# A minibinder against a Bacillales NUDIX protein

The target, a NUDIX domain-containing protein from Bacillales: MINEKDNGQEFLDFIQIEESDVDSFLPIAGSYAVIKVNGDFLLCFNKWRNQWELPAGKREKNETISDCAFRELLEETGQMPDELKFSGLMKVRKEDGSVKYNPVFFGEMEILHPFQENEETTKIILWDKSCLEEPIDKVDHHLLKYLAHIWKVKMF

The starting minibinder: MSEEDRKFADAFLAVFRRKMAESNPEIIARVFFAQLERAAEGPAYTAEQVRYMREQMEEHLNS

The site centered on a target helix carrying D67, F70, R71 and L74, flanked by loops bearing E60, N62, E63, M80 and the stretch from H113 to Q116. From the binder's first helix, F12, V15 and F16 covered the target's nonpolar F70, L74 and M80, while binder K19 formed a salt bridge with target D67. The second helix laid V31 against target R71 and Q35 against target L74.

All structures and outcomes here were computed, and none was measured experimentally. Each mutant was compared with the parent sequence, meaning the best binder up to that point.

## F12I, N24Y, I28M and R30L

This mutant was far inferior by the score and could not be placed reliably on the target. Binder F12 had covered target M80 and R30 had paired with target E60, whereas N24 and I28 only grazed target D67. Losing the salt bridge may have mattered, but the mutations could not be judged separately.

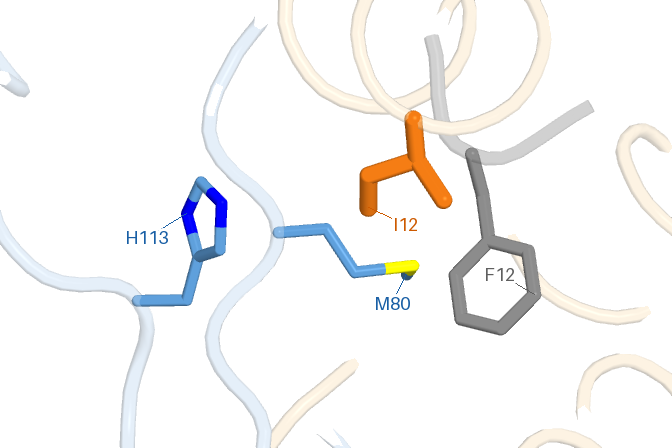
F12I near target M80 and H113, with the old side chain gray, the new one orange and target residues blue. Dashes in these pictures mark polar contacts in a single prediction; the text follows the consensus of the predictions, so the two can differ.

## F12L, I27V, G42A and A44T

These mutations were predicted to destabilize the complex severely, leaving no dependable binding mode. Smaller side chains replaced binder F12, on target M80, and I27, on target N62 and E63. Larger ones entered the binder loop near target Q116. Either lost packing or a disturbed loop could have been responsible.

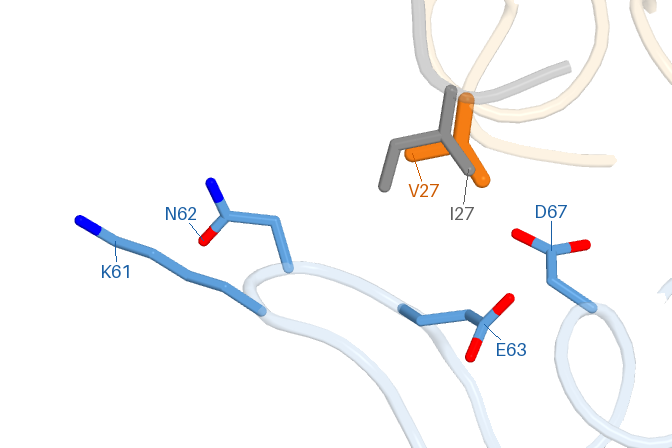
I27V beside target N62, E63 and D67.

## R18K, K19Q, I28V and R30E

The score fell steeply, and the mutant's position was uncertain. Binder R18 and I28 had been marginal contacts, but K19Q removed the charge that paired with target D67, and R30E reversed the one facing target E60. A poorer match to this acidic surface was a plausible cause.

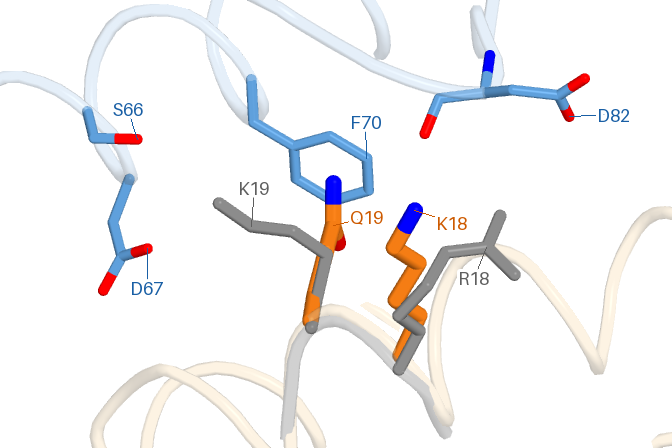
K19Q and R18K laid onto the earlier design's pose, near target D67, F70 and D82.

## Q35I

On its own, Q35I was far inferior by the score. Binder Q35 had rested on target L74 from the second helix, but isoleucine yielded no trustworthy arrangement. Although more hydrophobic, it branches close to the backbone and may have fitted the space poorly.

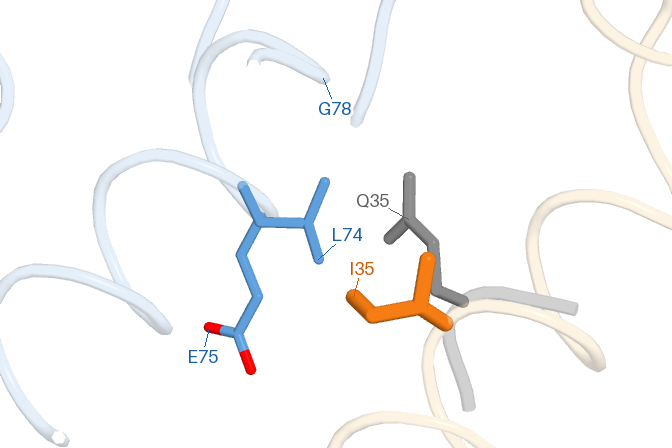
Q35I near target L74, E75 and G78.

## R18P, K19F, R30N and R38I

Strong destabilization was predicted, again without a clear placement. The mutant gave up the salt bridges from binder K19 to target D67 and from R30 to target E60. It also replaced R38, which had a backbone hydrogen bond with target Q116, and put proline into the first helix. Any of these could have contributed.

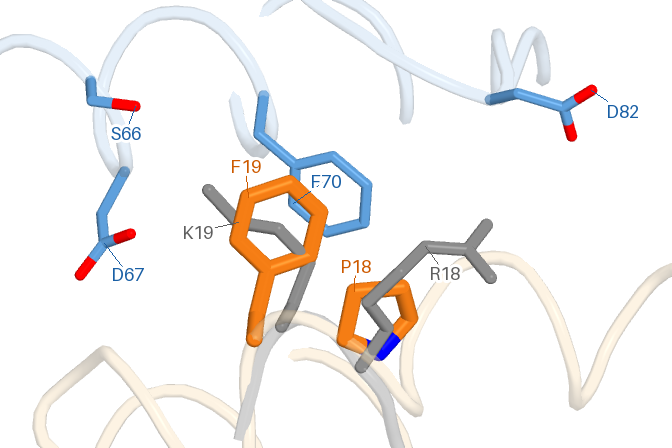
K19F and R18P laid onto the earlier design's pose, near target D67, F70 and D82.

## K19R

K19R was superior by the score and became the parent sequence. Arginine kept lysine's salt bridge with target D67 and its packing on F70, and added a hydrogen bond to target S66. Its broad guanidinium group probably helped by reaching neighboring partners at once. Elsewhere, binder F8 settled on target H113 and I28 on target D67.

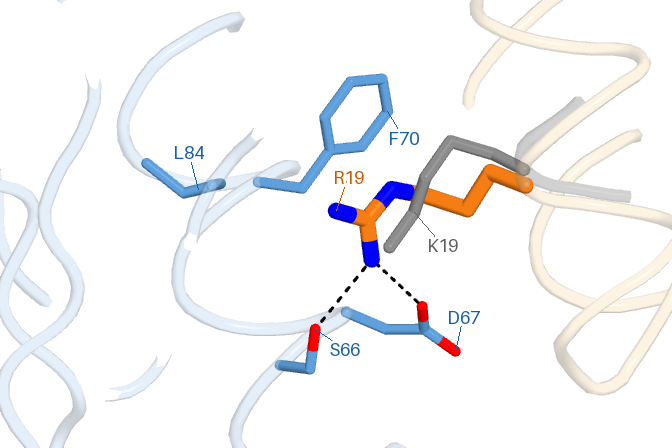
K19R with target S66, D67 and F70.

## V31Q

This mutation was predicted to destabilize the complex greatly. Binder V31 had packed against target R71, whose side chain has a nonpolar stem. Glutamine gave no convincing docked structure, perhaps because its polar amide covered that surface poorly.

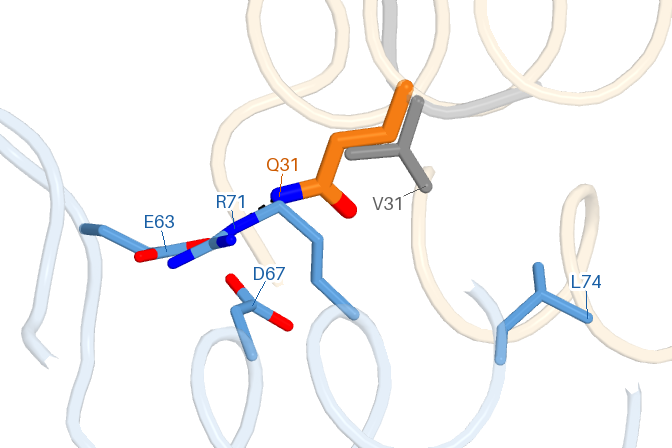
V31Q among target E63, D67, R71 and L74.

## I27E

By the score, I27E was far inferior. Binder I27, in the second helix, had lain against target N62. Glutamate instead brought a negative charge close to target E60 and E63, making repulsion the likely explanation.

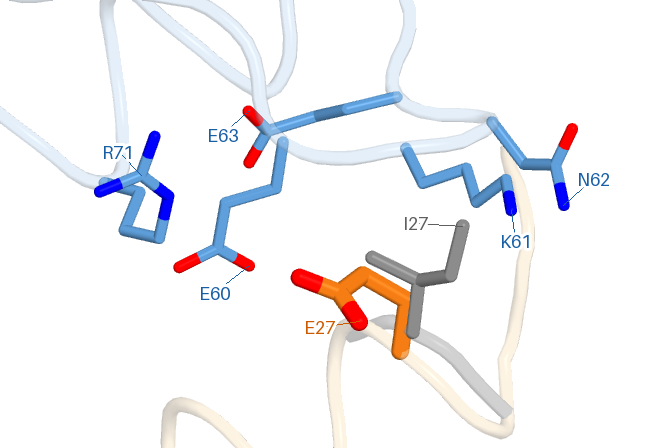
I27E near target E60, N62 and E63.

## Q35Y

Q35Y was predicted to stabilize the complex and was carried forward alongside K19R. Tyrosine kept glutamine's contact with target L74 and extended to G78, while binder A44 gained a backbone hydrogen bond with target Q116. Given the isoleucine result, the reach and flat shape of the ring seemed more important than hydrophobicity alone.

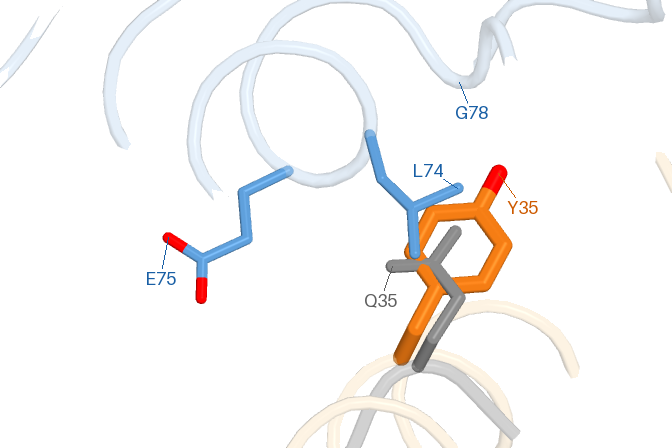
Q35Y with target L74, E75 and G78.

## V31Y

The score was essentially unchanged, and the parent sequence stayed. Where valine had touched only target R71, tyrosine also packed on D67 and F70 and hydrogen-bonded to E63. Binder R30 formed a salt bridge with target E60 as well. These added contacts did not explain the neutral result.

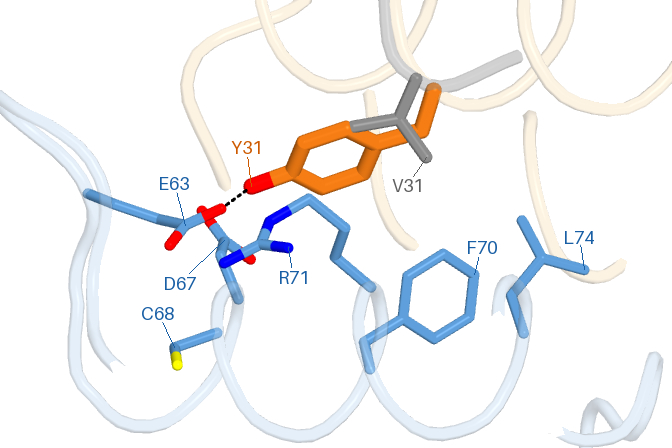
V31Y among target E63, D67, F70 and R71.

## F8R, F12I, I27R and V31Y

Together these were superior by the score, and all entered the parent sequence. In the first helix, R8 kept phenylalanine's packing on target H113 and P114 and added a hydrogen bond to H113. Binder I12 retained target M80 and also reached H113.

In the second helix, R27 went beyond isoleucine's packing on target N62: it hydrogen-bonded to that residue's backbone, lay against E63 and formed a salt bridge with D67. Binder Y31 repeated its earlier contacts, Y35 exchanged target G78 for M80, and V15 and Y45 gained target P81 and P114, respectively.

A positive charge at position 27 plausibly suited the patch that had disfavored glutamate, but no mutation could take sole credit. V31Y alone had been neutral, and F12I had previously appeared in a far inferior combination.

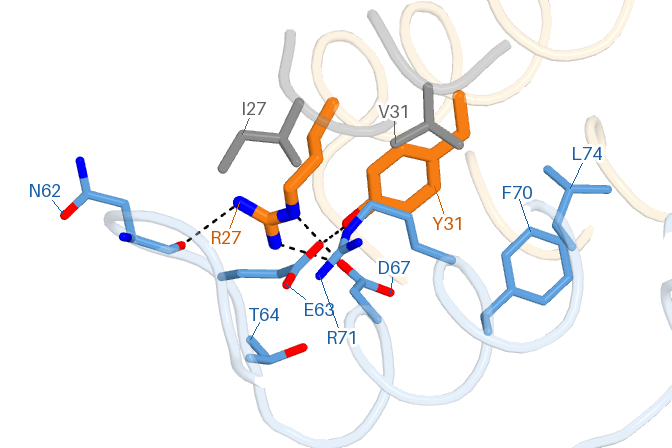
V31Y and I27R with target N62, E63, D67, F70 and R71.

## Y31R

A large destabilization was predicted for Y31R. Arginine formed salt bridges with target E60 and E63, but gave up tyrosine's packing on D67 and F70 and sat close to the positive R71. Binder R27 also switched from target D67 to E60. Repulsion and lost packing apparently outweighed the new ion pairs.

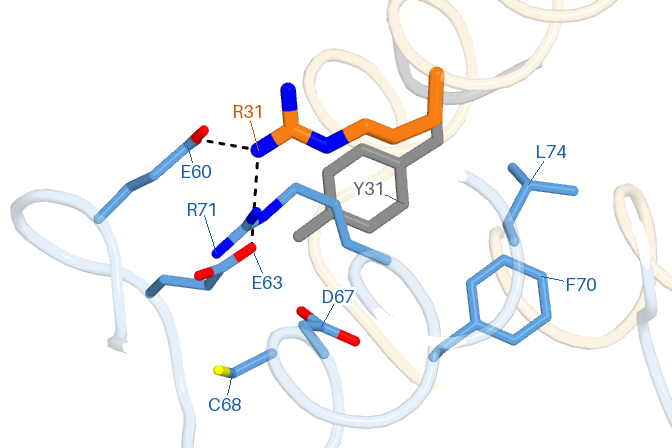
Y31R among target E60, E63, F70 and R71.

## F16Y

F16Y proved inferior by the score. Binder F16, in the first helix, had packed on target F70, L74 and M80. Tyrosine lost L74, and binder Y35 moved from target M80 to G78. The added hydroxyl was probably hard to accommodate in this nonpolar cluster.

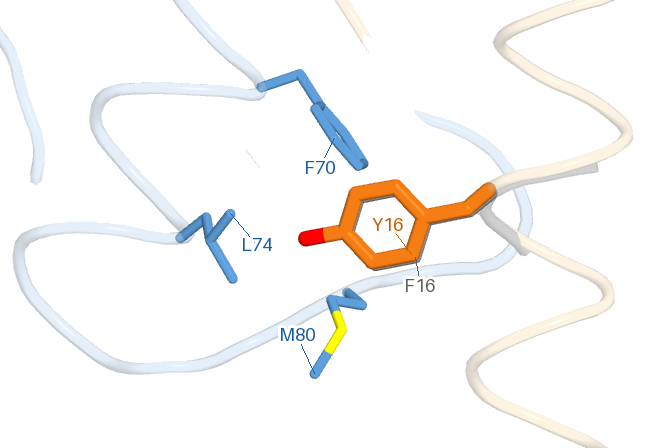
F16Y against target F70, L74 and M80.

## A44G

Predicted stability hardly changed, so alanine was kept. In the binder loop, A44 had packed on target Q116 and made a backbone hydrogen bond with it, whereas glycine merely brushed target P114. Binder R38 lost its bond to Q116 too, but P43 gained one, which may have compensated.

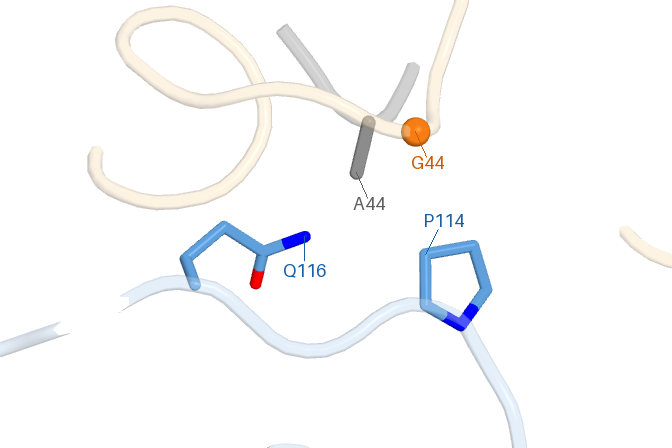
A44G near target P114 and Q116.

## Y31Q, R38A, A44G and H60Y

This mutant was far inferior by the score, and the binder shifted on the target. Of Y31's contacts, glutamine retained only target R71. Binder positions 38 and 44 lost their bonds to target Q116, and R8 left target H113. Binder position 60, in the third helix, made no lasting contact before or after. The earlier V31Q result made glutamine a suspect, though it was not isolated here.

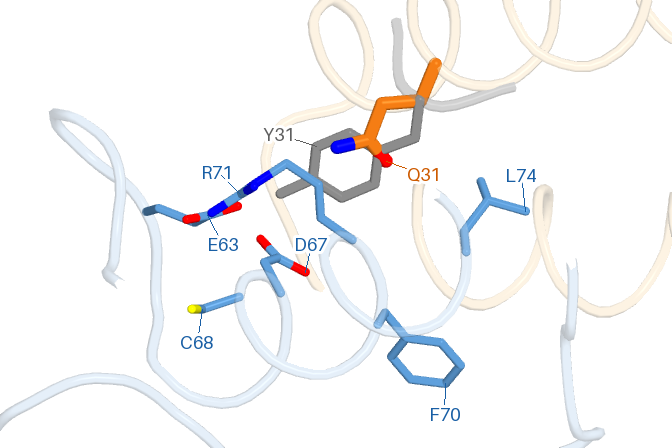
Y31Q among target E63, D67, F70 and R71.

## A39R

The mutation was predicted to destabilize the complex sharply. Binder A39, in the second helix, had scarcely met target Q116. Arginine reached target E60 and E75 to form salt bridges, but also pressed against the like-charged R71. Packing by binder R8, V15 and P43 was reduced, suggesting that the long, charged side chain disturbed the wider interface.

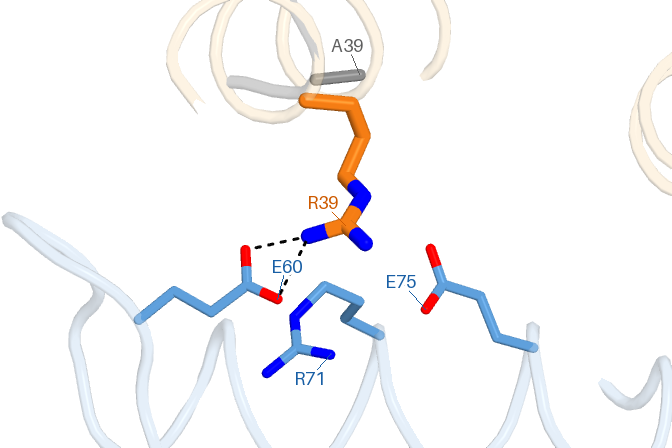
A39R near target E60, R71 and E75, with the old binder laid onto the new pose.

## G42N

G42N scored about level with the parent sequence and was not adopted. Glycine, in the binder loop, had made little contact. Asparagine hydrogen-bonded to the backbone of target F115, packed on Q116 and made a backbone hydrogen bond with it. Binder R38 and A44 lost their own bonds to Q116, so the gains appeared to be offset.

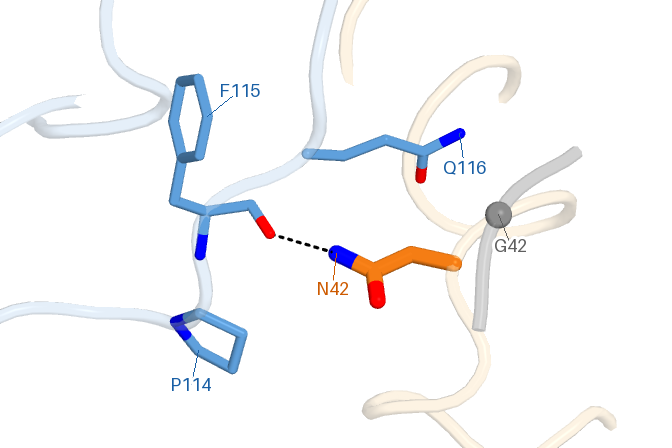
G42N with target P114, F115 and Q116.

## A39V

No appreciable change in stability was predicted, and the parent sequence stood. Valine turned alanine's glancing contact with target Q116 into packing, while binder Y35 traded target M80 for G78. The position seemed to tolerate a small nonpolar side chain without benefiting from the extra bulk.

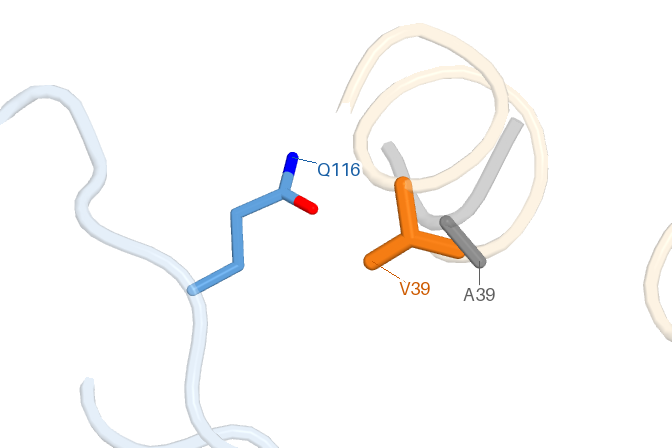
A39V beside target Q116.

## R8Q, R19S, Y35H and P43H

The combination was far inferior by the score and had no reliable placement. It replaced binder R8 at target H113, R19 at target S66 and D67, Y35 at target L74 and M80, and P43 at target Q116. Positions 19 and 35 had each proved sensitive alone, but their shares in this loss were unknown.

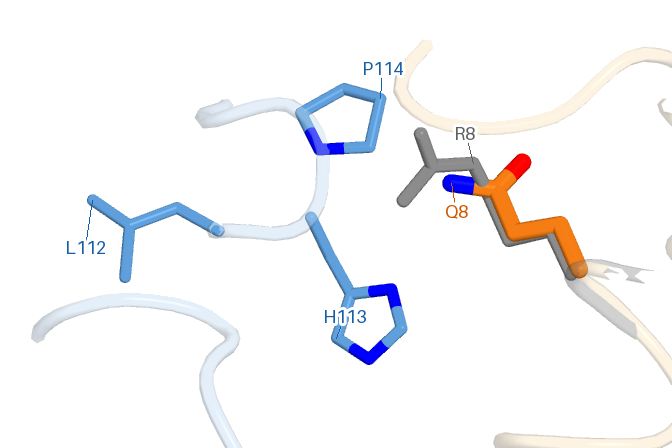
R8Q laid onto the earlier design's pose, near target L112, H113 and P114.

## The final design and what the target favors

The best design carried F8R, F12I, K19R, I27R, V31Y and Q35Y: MSEEDRKRADAILAVFRRRMAESNPERIARYFFAYLERAAEGPAYTAEQVRYMREQMEEHLNS

It was far superior to the start by the score, and its interface was predicted with confidence.

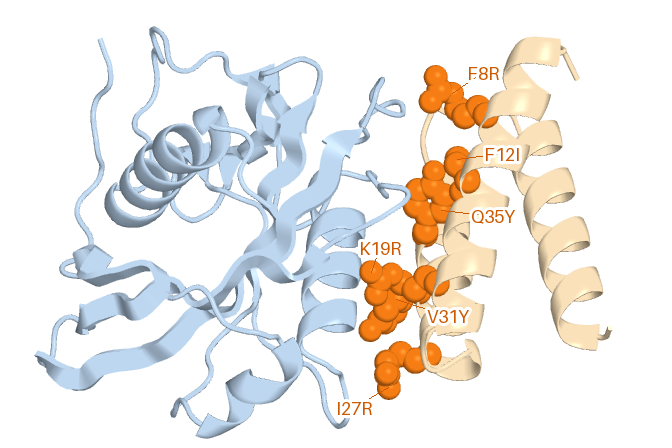
The final complex, with the target pale blue, the binder pale orange and side chains that differ from the start as orange spheres.

The predictions favored nonpolar cover for target F70, L74 and M80, supplied by binder I12, V15, F16 and Y35. Phenylalanine was preferred to tyrosine at position 16, and tyrosine to glutamine or isoleucine at 35. Against target R71, position 31 accepted valine or tyrosine.

Around this core, they favored positive, hydrogen-bonding side chains facing the acidic surface, most clearly binder R19 at target S66 and D67. Binder R27 at target D67 and R8 at target H113 were supported only as part of a group, and R18 paired with target D82 in the final model. The binder loop near target Q116 tolerated the single mutations tried there but gained nothing from them.

The predictions argued against glutamate at binder position 27, glutamine at 31, and arginine at 31 or 39, where new salt bridges came at the price of a positive charge beside target R71.